A phenylalanine sits on a strand of this target, among isoleucines that form an oily patch with polar and charged residues at its rim. The target is the ATP synthase F1 delta/epsilon subunit N-terminal domain-containing protein from Candidatus Daviesbacteria, and the binder was a 92-residue minibinder. All structures and outcomes here were computed, and remain plausible but untested predictions.

Target: MNPNTAKLQLTIIHPDEESFTREVDVVSSSNLEGPFDVWPLHTNFISIIKDYLWVYQGKEKIMEIKVDTGILRVTSNRVEVFLGIDTLNPK

Starting binder: GKIDLSKMSDNQIIIFYRLSSAFFLLGQLSSGKIKEVPEDDPEFKPKTKEEMREILEEALEEYRENGKFKKYNLSKELVKIYVKILKKYLKQ

The predicted pose of the binder on its target:
């Protein structure tokens, strides 16, 4: 398998906004074990995430989202992220 | 407040189902009931919205009766996170 031809299909779901879906190269976030990266052909994975969600096309960070609590799931190059409203901790 | 599936739009049901599926899978992994996130089953068919509602109602009934999601092995901590996020998605 040639990983240079694979892309992640990223869907970001927000409670109050339309979902965002795009093919991307890398998704980076953190969980209780620390920072992690998801590359194409990543093994299946699911985690509560926190602190940030960064999205890359090549070397360019095309998204940078602050995260309080969310859940991220990787299946067959699909990355699905549910971000919570409390990620903003509004007063 | 009480979660009432009969008042949810189709989009709300799809979102609720996808979010719930993720948390339920996480519970089974963390408890050791399953070892890895499963691959897509080649015999898998997409669930209809009616099937999604049935699955969600069964889970909610267990939560209403027992205060937990025993079938899916969610810890108390995960249940709190799940319910908090879910209420944000289904508010309004």
């Amino acid at each position: 398998m040639n990983p240079n031809t694979a892309k992640l299909q990223l869907t970001i779901i927000h409670p109050d906004e339309e979902s965002f879906t795009r093919e991307v190269d890398v998704v980076s976030s953190s969980n209780l074990e620390g920072p992690f990266d998801v590359w194409p052909l990543h093994t299946n994975f699911i985690s509560i995430i926190k602190d940030y969600l960064w999205v890359y096309q090549g070397k360019e960070k095309i998204m940078e989202i602050k995260v309080d609590t969310g859940i991220l799931r990787v299946t067959s190059n699909r990355v699905e992220v549910f971000l919570g409203i409390d990620t903003l901790n509004p007063k | 407040g009480k979660i009432d599936l009969s008042k949810m739009s189709d989009n709300q049901i799809i979102i609720f189902y996808r979010l719930s599926s993720a948390f339920f899978l996480l519970g089974q992994l963390s408890s050791g009931k399953i070892k890895e996130v499963p691959e897509d089953d080649p015999e898998f068919k997409p669930k209809t919205k009616e099937e999604m509602r049935e699955i969600l109602e069964e889970a909610l009934e267990e939560y209403r009766e027992n205060g937990k999601f025993k079938k899916y092995n969610l810890s108390k901590e995960l249940v709190k996170i799940y319910v908090k996020i879910l209420k944000k998605y289904l508010k309004q």

At the start, the binder's first helix laid L19, A22, F23, L25 and L26 across the target's F82, I71, I48 and I46, while binder R18 formed a salt bridge with target E80. A binder loop carrying V37 and E39 hydrogen-bonded to target N44, and the third helix brought Y89 alongside target P15.

The first round made S21->A and L26->P, and the variant was a drop, predicted to bind far worse. Binder S21 had only grazed target R73, but L26 had rested against target I46 and I48. The variant could not be placed reliably on the target. Proline lacks the backbone NH that a helix needs, so it was the likelier culprit.

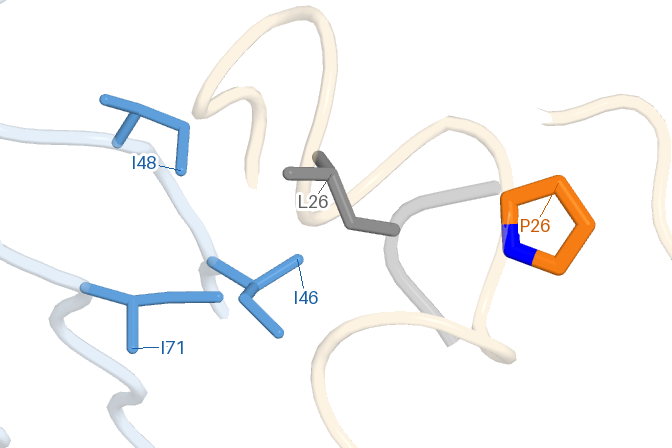
L26->P laid onto the earlier pose near target I46, I48 and I71, with the old side chain gray, the new one orange and target residues blue. These views use one predicted model apiece and draw its polar contacts as dashes; only those that persist from model to model count as bonds in the text.

For the L5->I, Q28->F and I85->F variant, the predicted affinity improved, and it became the running best. Binder positions 5 and 28 had no lasting target contact before or after. At binder position 85, on the third helix, isoleucine had reached only target T69, whereas phenylalanine also met G70, F82 and the target's own I85. The broader ring probably filled space beside the small glycine, although the replacements were not tested separately.

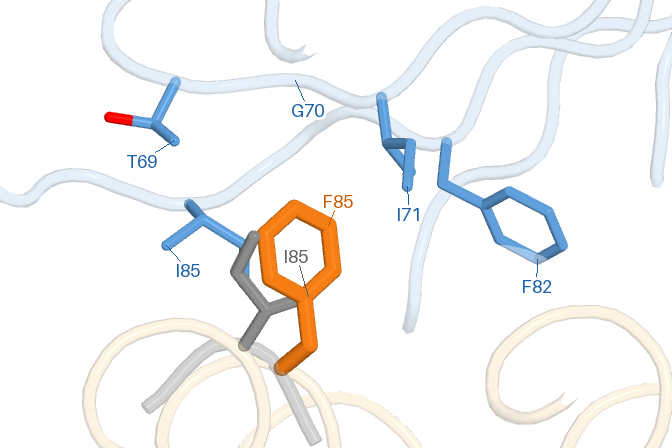
Binder I85->F with target T69, G70, I71, F82 and I85.

L19->I with K84->R was expected to leave binding about as it was, so neither was kept. Isoleucine preserved the binder's contact with target F82, as suits a similarly sized hydrophobic residue. Binder K84 had merely brushed target I85 and T87, and arginine found no regular partner.

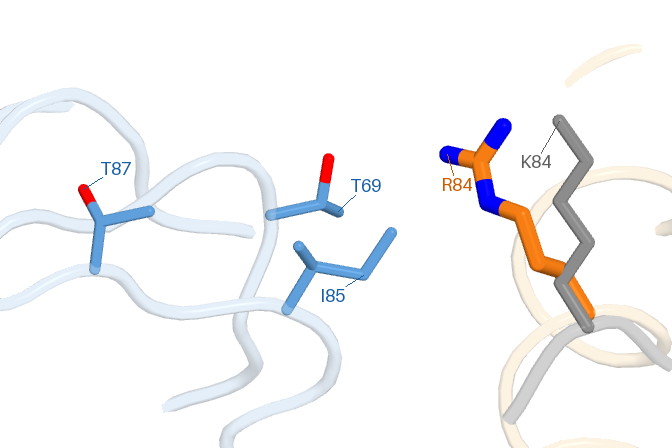
K84->R near target T69, I85 and T87.

In this binder, L19->N with Y89->H sharply reduced predicted binding, and no dependable complex emerged. Binder L19 had covered target F82. Y89 had hydrogen-bonded to the backbone of target I13 and L83 while nestling against I13, H14, P15, F82 and I85. Both new side chains were more polar, which may have suited these oily surroundings poorly.

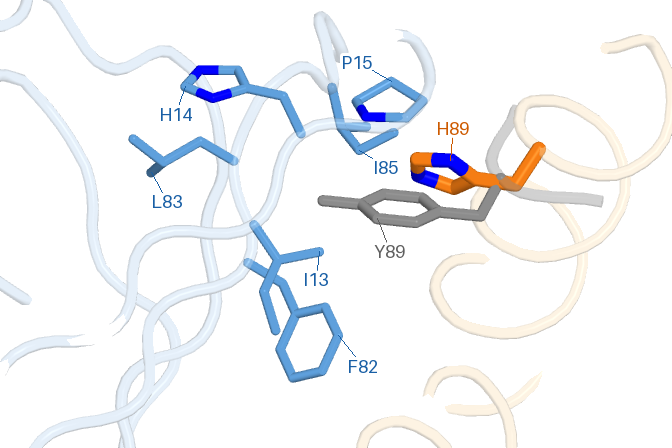
Y89->H laid onto the earlier pose among target I13, H14, P15, F82, L83 and I85.

The E39->A and F85->L variant was discarded, with much weaker binding predicted and its position on the target uncertain. Alanine could not supply the hydrogen bonds from binder E39 to target N44 and S76. Leucine offered less surface than the ring that had spanned target T69, G70, F82 and I85. Either loss could have mattered.

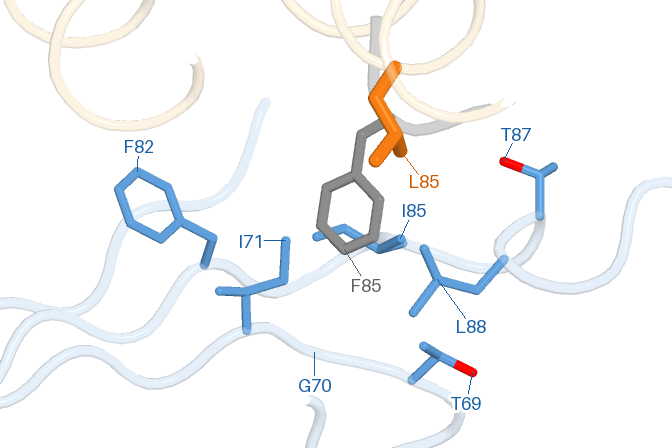
F85->L near target T69, G70, I71, F82 and I85.

With L25->M and L29->F, the computed affinity declined steeply. Methionine kept binder position 25 on target I46 and extended to R73, while phenylalanine turned a glancing contact with I46 into a fuller one. However, the binder shifted, and its A22 lost target I71 while R18 lost its close fit against E80. Extra bulk around I46 may have nudged the helix out of place.

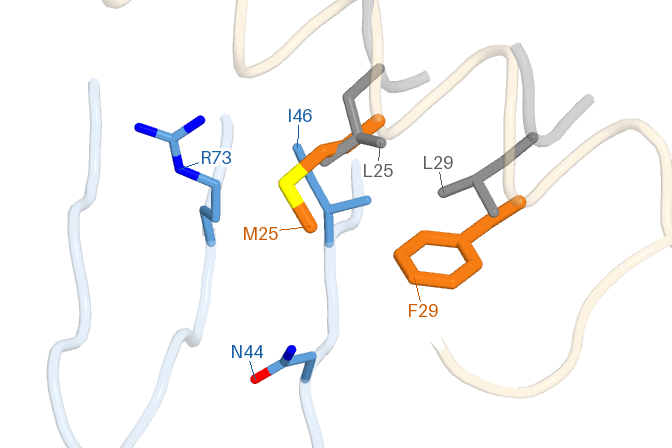
L25->M and L29->F with target N44, I46 and R73.

S31->T with K91->G was expected to improve binding, and both joined the running best. Neither binder position, one on the first helix and one in the tail, held a consistent target contact before or after. Elsewhere, binder L78 picked up a contact with target I48, but the contacts did not explain how these replacements helped.

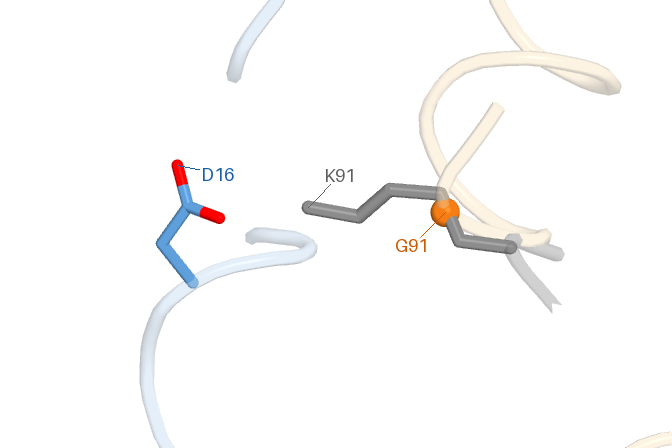
K91->G near target D16.

The next round, L26->Y with Y89->F, did not appreciably alter predicted binding and was not adopted. Tyrosine at binder position 26 retained target I46 and I48 and added S47. Phenylalanine at 89 stayed against target I13, H14 and P15, but gave up F82 and, lacking a hydroxyl, the backbone hydrogen bonds. Binder F85 also lost target T69. Those hydrogen bonds appeared dispensable here, unless a gain at 26 masked their loss.

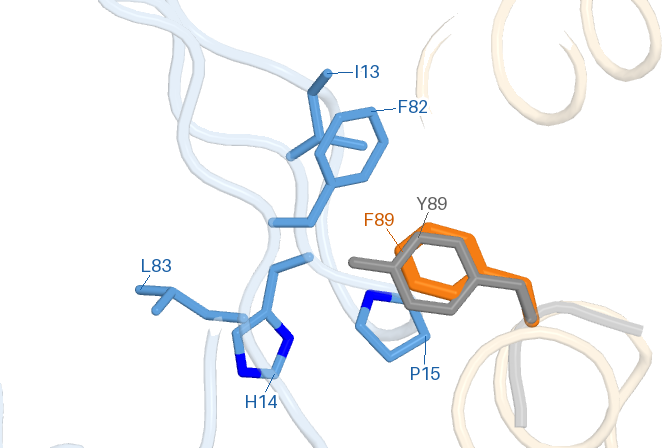
Y89->F among target I13, H14, P15, F82 and L83.

The L19->K and Y89->V variant was rejected as a far poorer binder in the model, which found no trustworthy placement for it. Lysine introduced a charge where binder L19 had met target F82, and valine was probably too short to replace the tyrosine ring against target I13, H14 and P15.

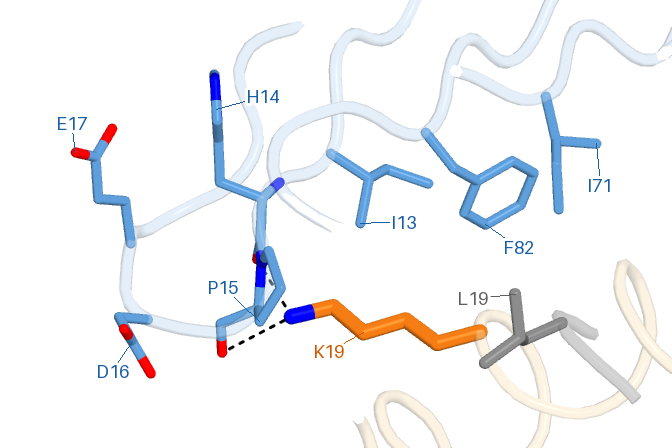
L19->K near target I13, P15, D16, I71 and F82.

For R18->K with E39->D, the predicted affinity fell a long way. Lysine preserved the binder's salt bridge to target E80 and its contact with F82. The shorter aspartate only skimmed target N44, losing the hydrogen bonds to N44 and S76. Binder V37 also let go of N44, and F23 of target I48, despite new contacts from binder K33 and I34. This suggested that side-chain reach at 39 helped seat the loop, and that charge alone was insufficient.

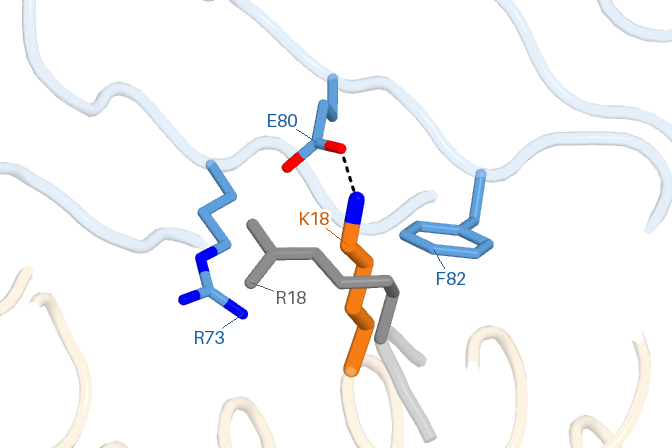
R18->K with target R73, E80 and F82.

L19->V, A22->F and E39->R together were expected to weaken binding greatly. Valine still touched target F82, but arginine made only faint contact with target N44 and S76. Phenylalanine at binder position 22 spread from target I71 to I46, S47 and R73, while binder S21 lost its hydrogen bond to R73 and R18 its snug contact with E80. The ring may have crowded a spot that fitted alanine, though the change at 39 could also account for the decline.

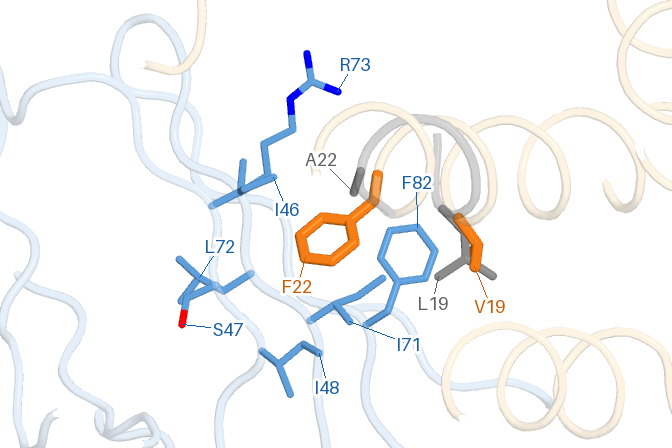
A22->F and L19->V with target I46, S47, I71, R73 and F82.

In this binder, S21->Y with F23->L cut predicted binding severely. Tyrosine leaned on target R73 in place of serine's hydrogen bond, and leucine kept target I71 but no longer reached I48. Although new contacts appeared elsewhere, binder A22 lost target I71 and Y89 lost F82, suggesting a poorer fit over the central patch.

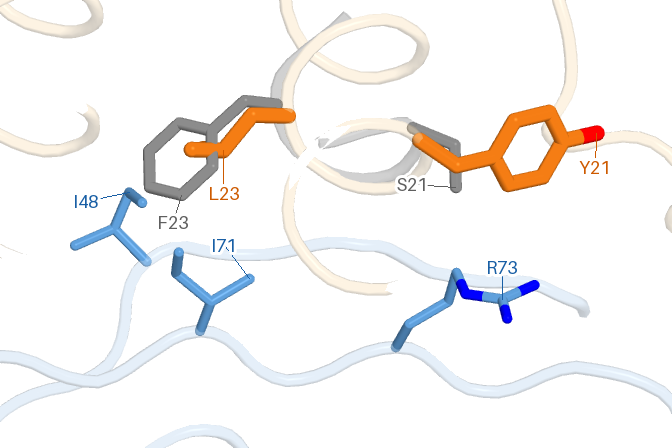
F23->L and S21->Y with target I48, I71 and R73.

The I81->L and Y89->E variant was another drop, modelled as binding far worse and lacking a credible bound arrangement. Binder I81 had been only marginally in touch with target I48, T69 and I85. The more suspect replacement was glutamate, which put a charge where an aromatic ring had lain against target I13, P15 and F82.

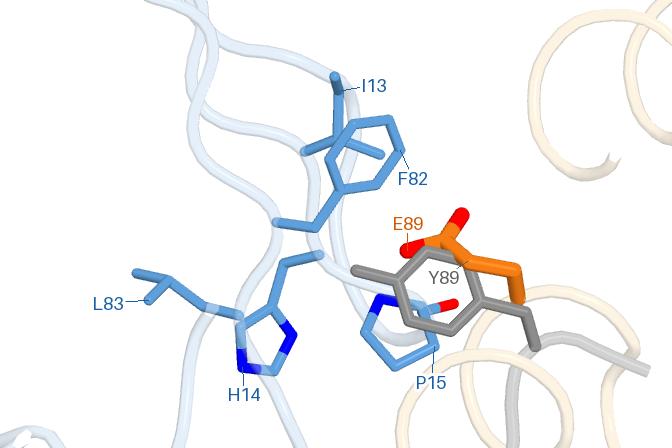
Y89->E laid onto the earlier pose among target I13, H14, P15, F82 and L83.

For F23->L, L26->A and E39->K, the computed affinity dropped heavily, and the binder had no well-defined position. The first two replacements shrank the side chains covering target I46, I48 and I71, while the third reversed the charge facing target N44 and S76. Their effects could not be separated.

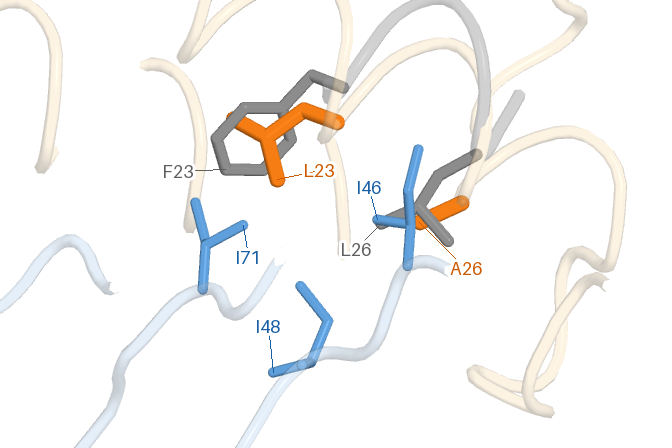
L26->A and F23->L near target I46, I48 and I71.

F23->A with E39->A was expected to weaken binding drastically, again without a reliable complex. Alanine removed both the binder's ring over target I48 and I71 and its hydrogen-bonding group at N44 and S76, plausibly loosening separate parts of the interface at once.

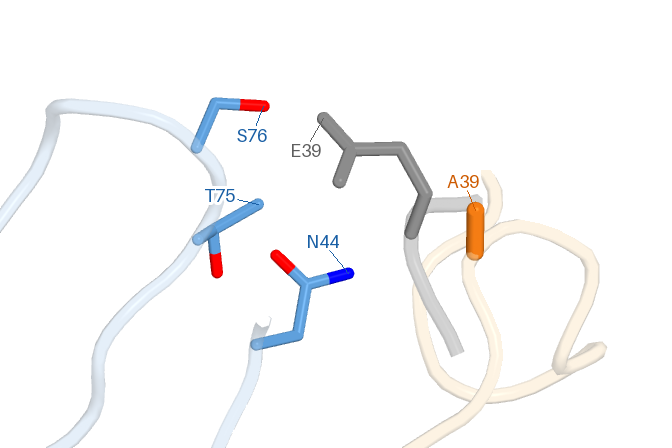
E39->A near target N44, T75 and S76.

L19->F with K84->I greatly reduced predicted binding and was set aside. Phenylalanine stayed on target F82, and isoleucine found target L88. Yet binder E39 lost its hydrogen bond to target N44, L78 lost I48, and F85 lost T69. Such scattered losses suggested that the binder had resettled, perhaps to accommodate the larger ring.

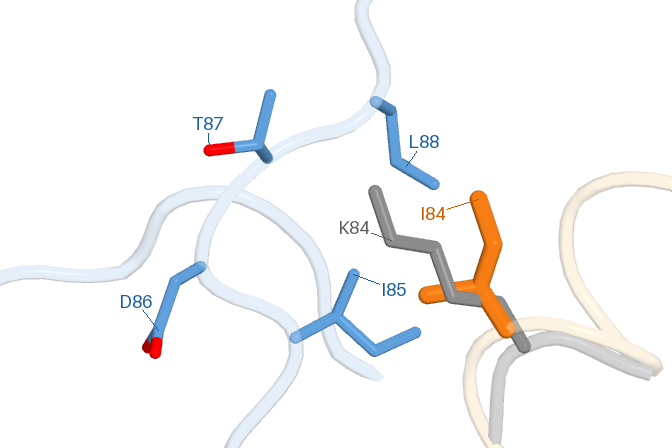
K84->I near target I85, D86, T87 and L88.

The best design overall carried L5->I, Q28->F, S31->T, I85->F and K91->G. It had a confidently modelled interface and was predicted to bind far better than the starting binder.

Final binder: GKIDISKMSDNQIIIFYRLSSAFFLLGFLSTGKIKEVPEDDPEFKPKTKEEMREILEEALEEYRENGKFKKYNLSKELVKIYVKFLKKYLGQ

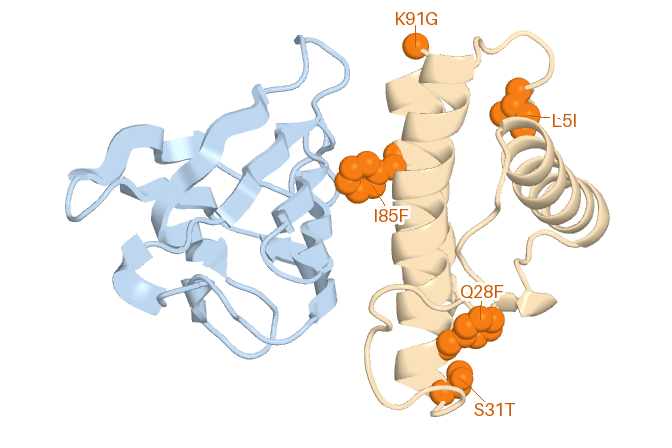
The final complex, with the target pale blue, the binder pale orange and side chains that differ from the start as orange spheres.

For this target, the predictions favored close-fitting hydrophobic cover of I46, I48, I71 and F82. On the binder's first helix, that meant leucine or isoleucine at 19, a small alanine at 22, phenylalanine at 23, leucine at 25, and leucine or possibly tyrosine at 26. On the third helix, they favored phenylalanine at 85, over target G70 and F82, and tyrosine or phenylalanine at 89, against target I13, H14 and P15. At the rim, the best design kept R18 paired with target E80, S21 bonded to R73, and V37 and E39 holding N44. Every variant that replaced E39 fared much worse, although each also carried other changes.

With the same caution about combined replacements, the predictions argued against proline in the first helix, polar or charged residues at 19, small or charged ones at 89, trimming 23 or 26, and added bulk at 19, 21, 22, 25 or 29. New contacts tended to come with a predicted gain only when the existing ones stayed in place.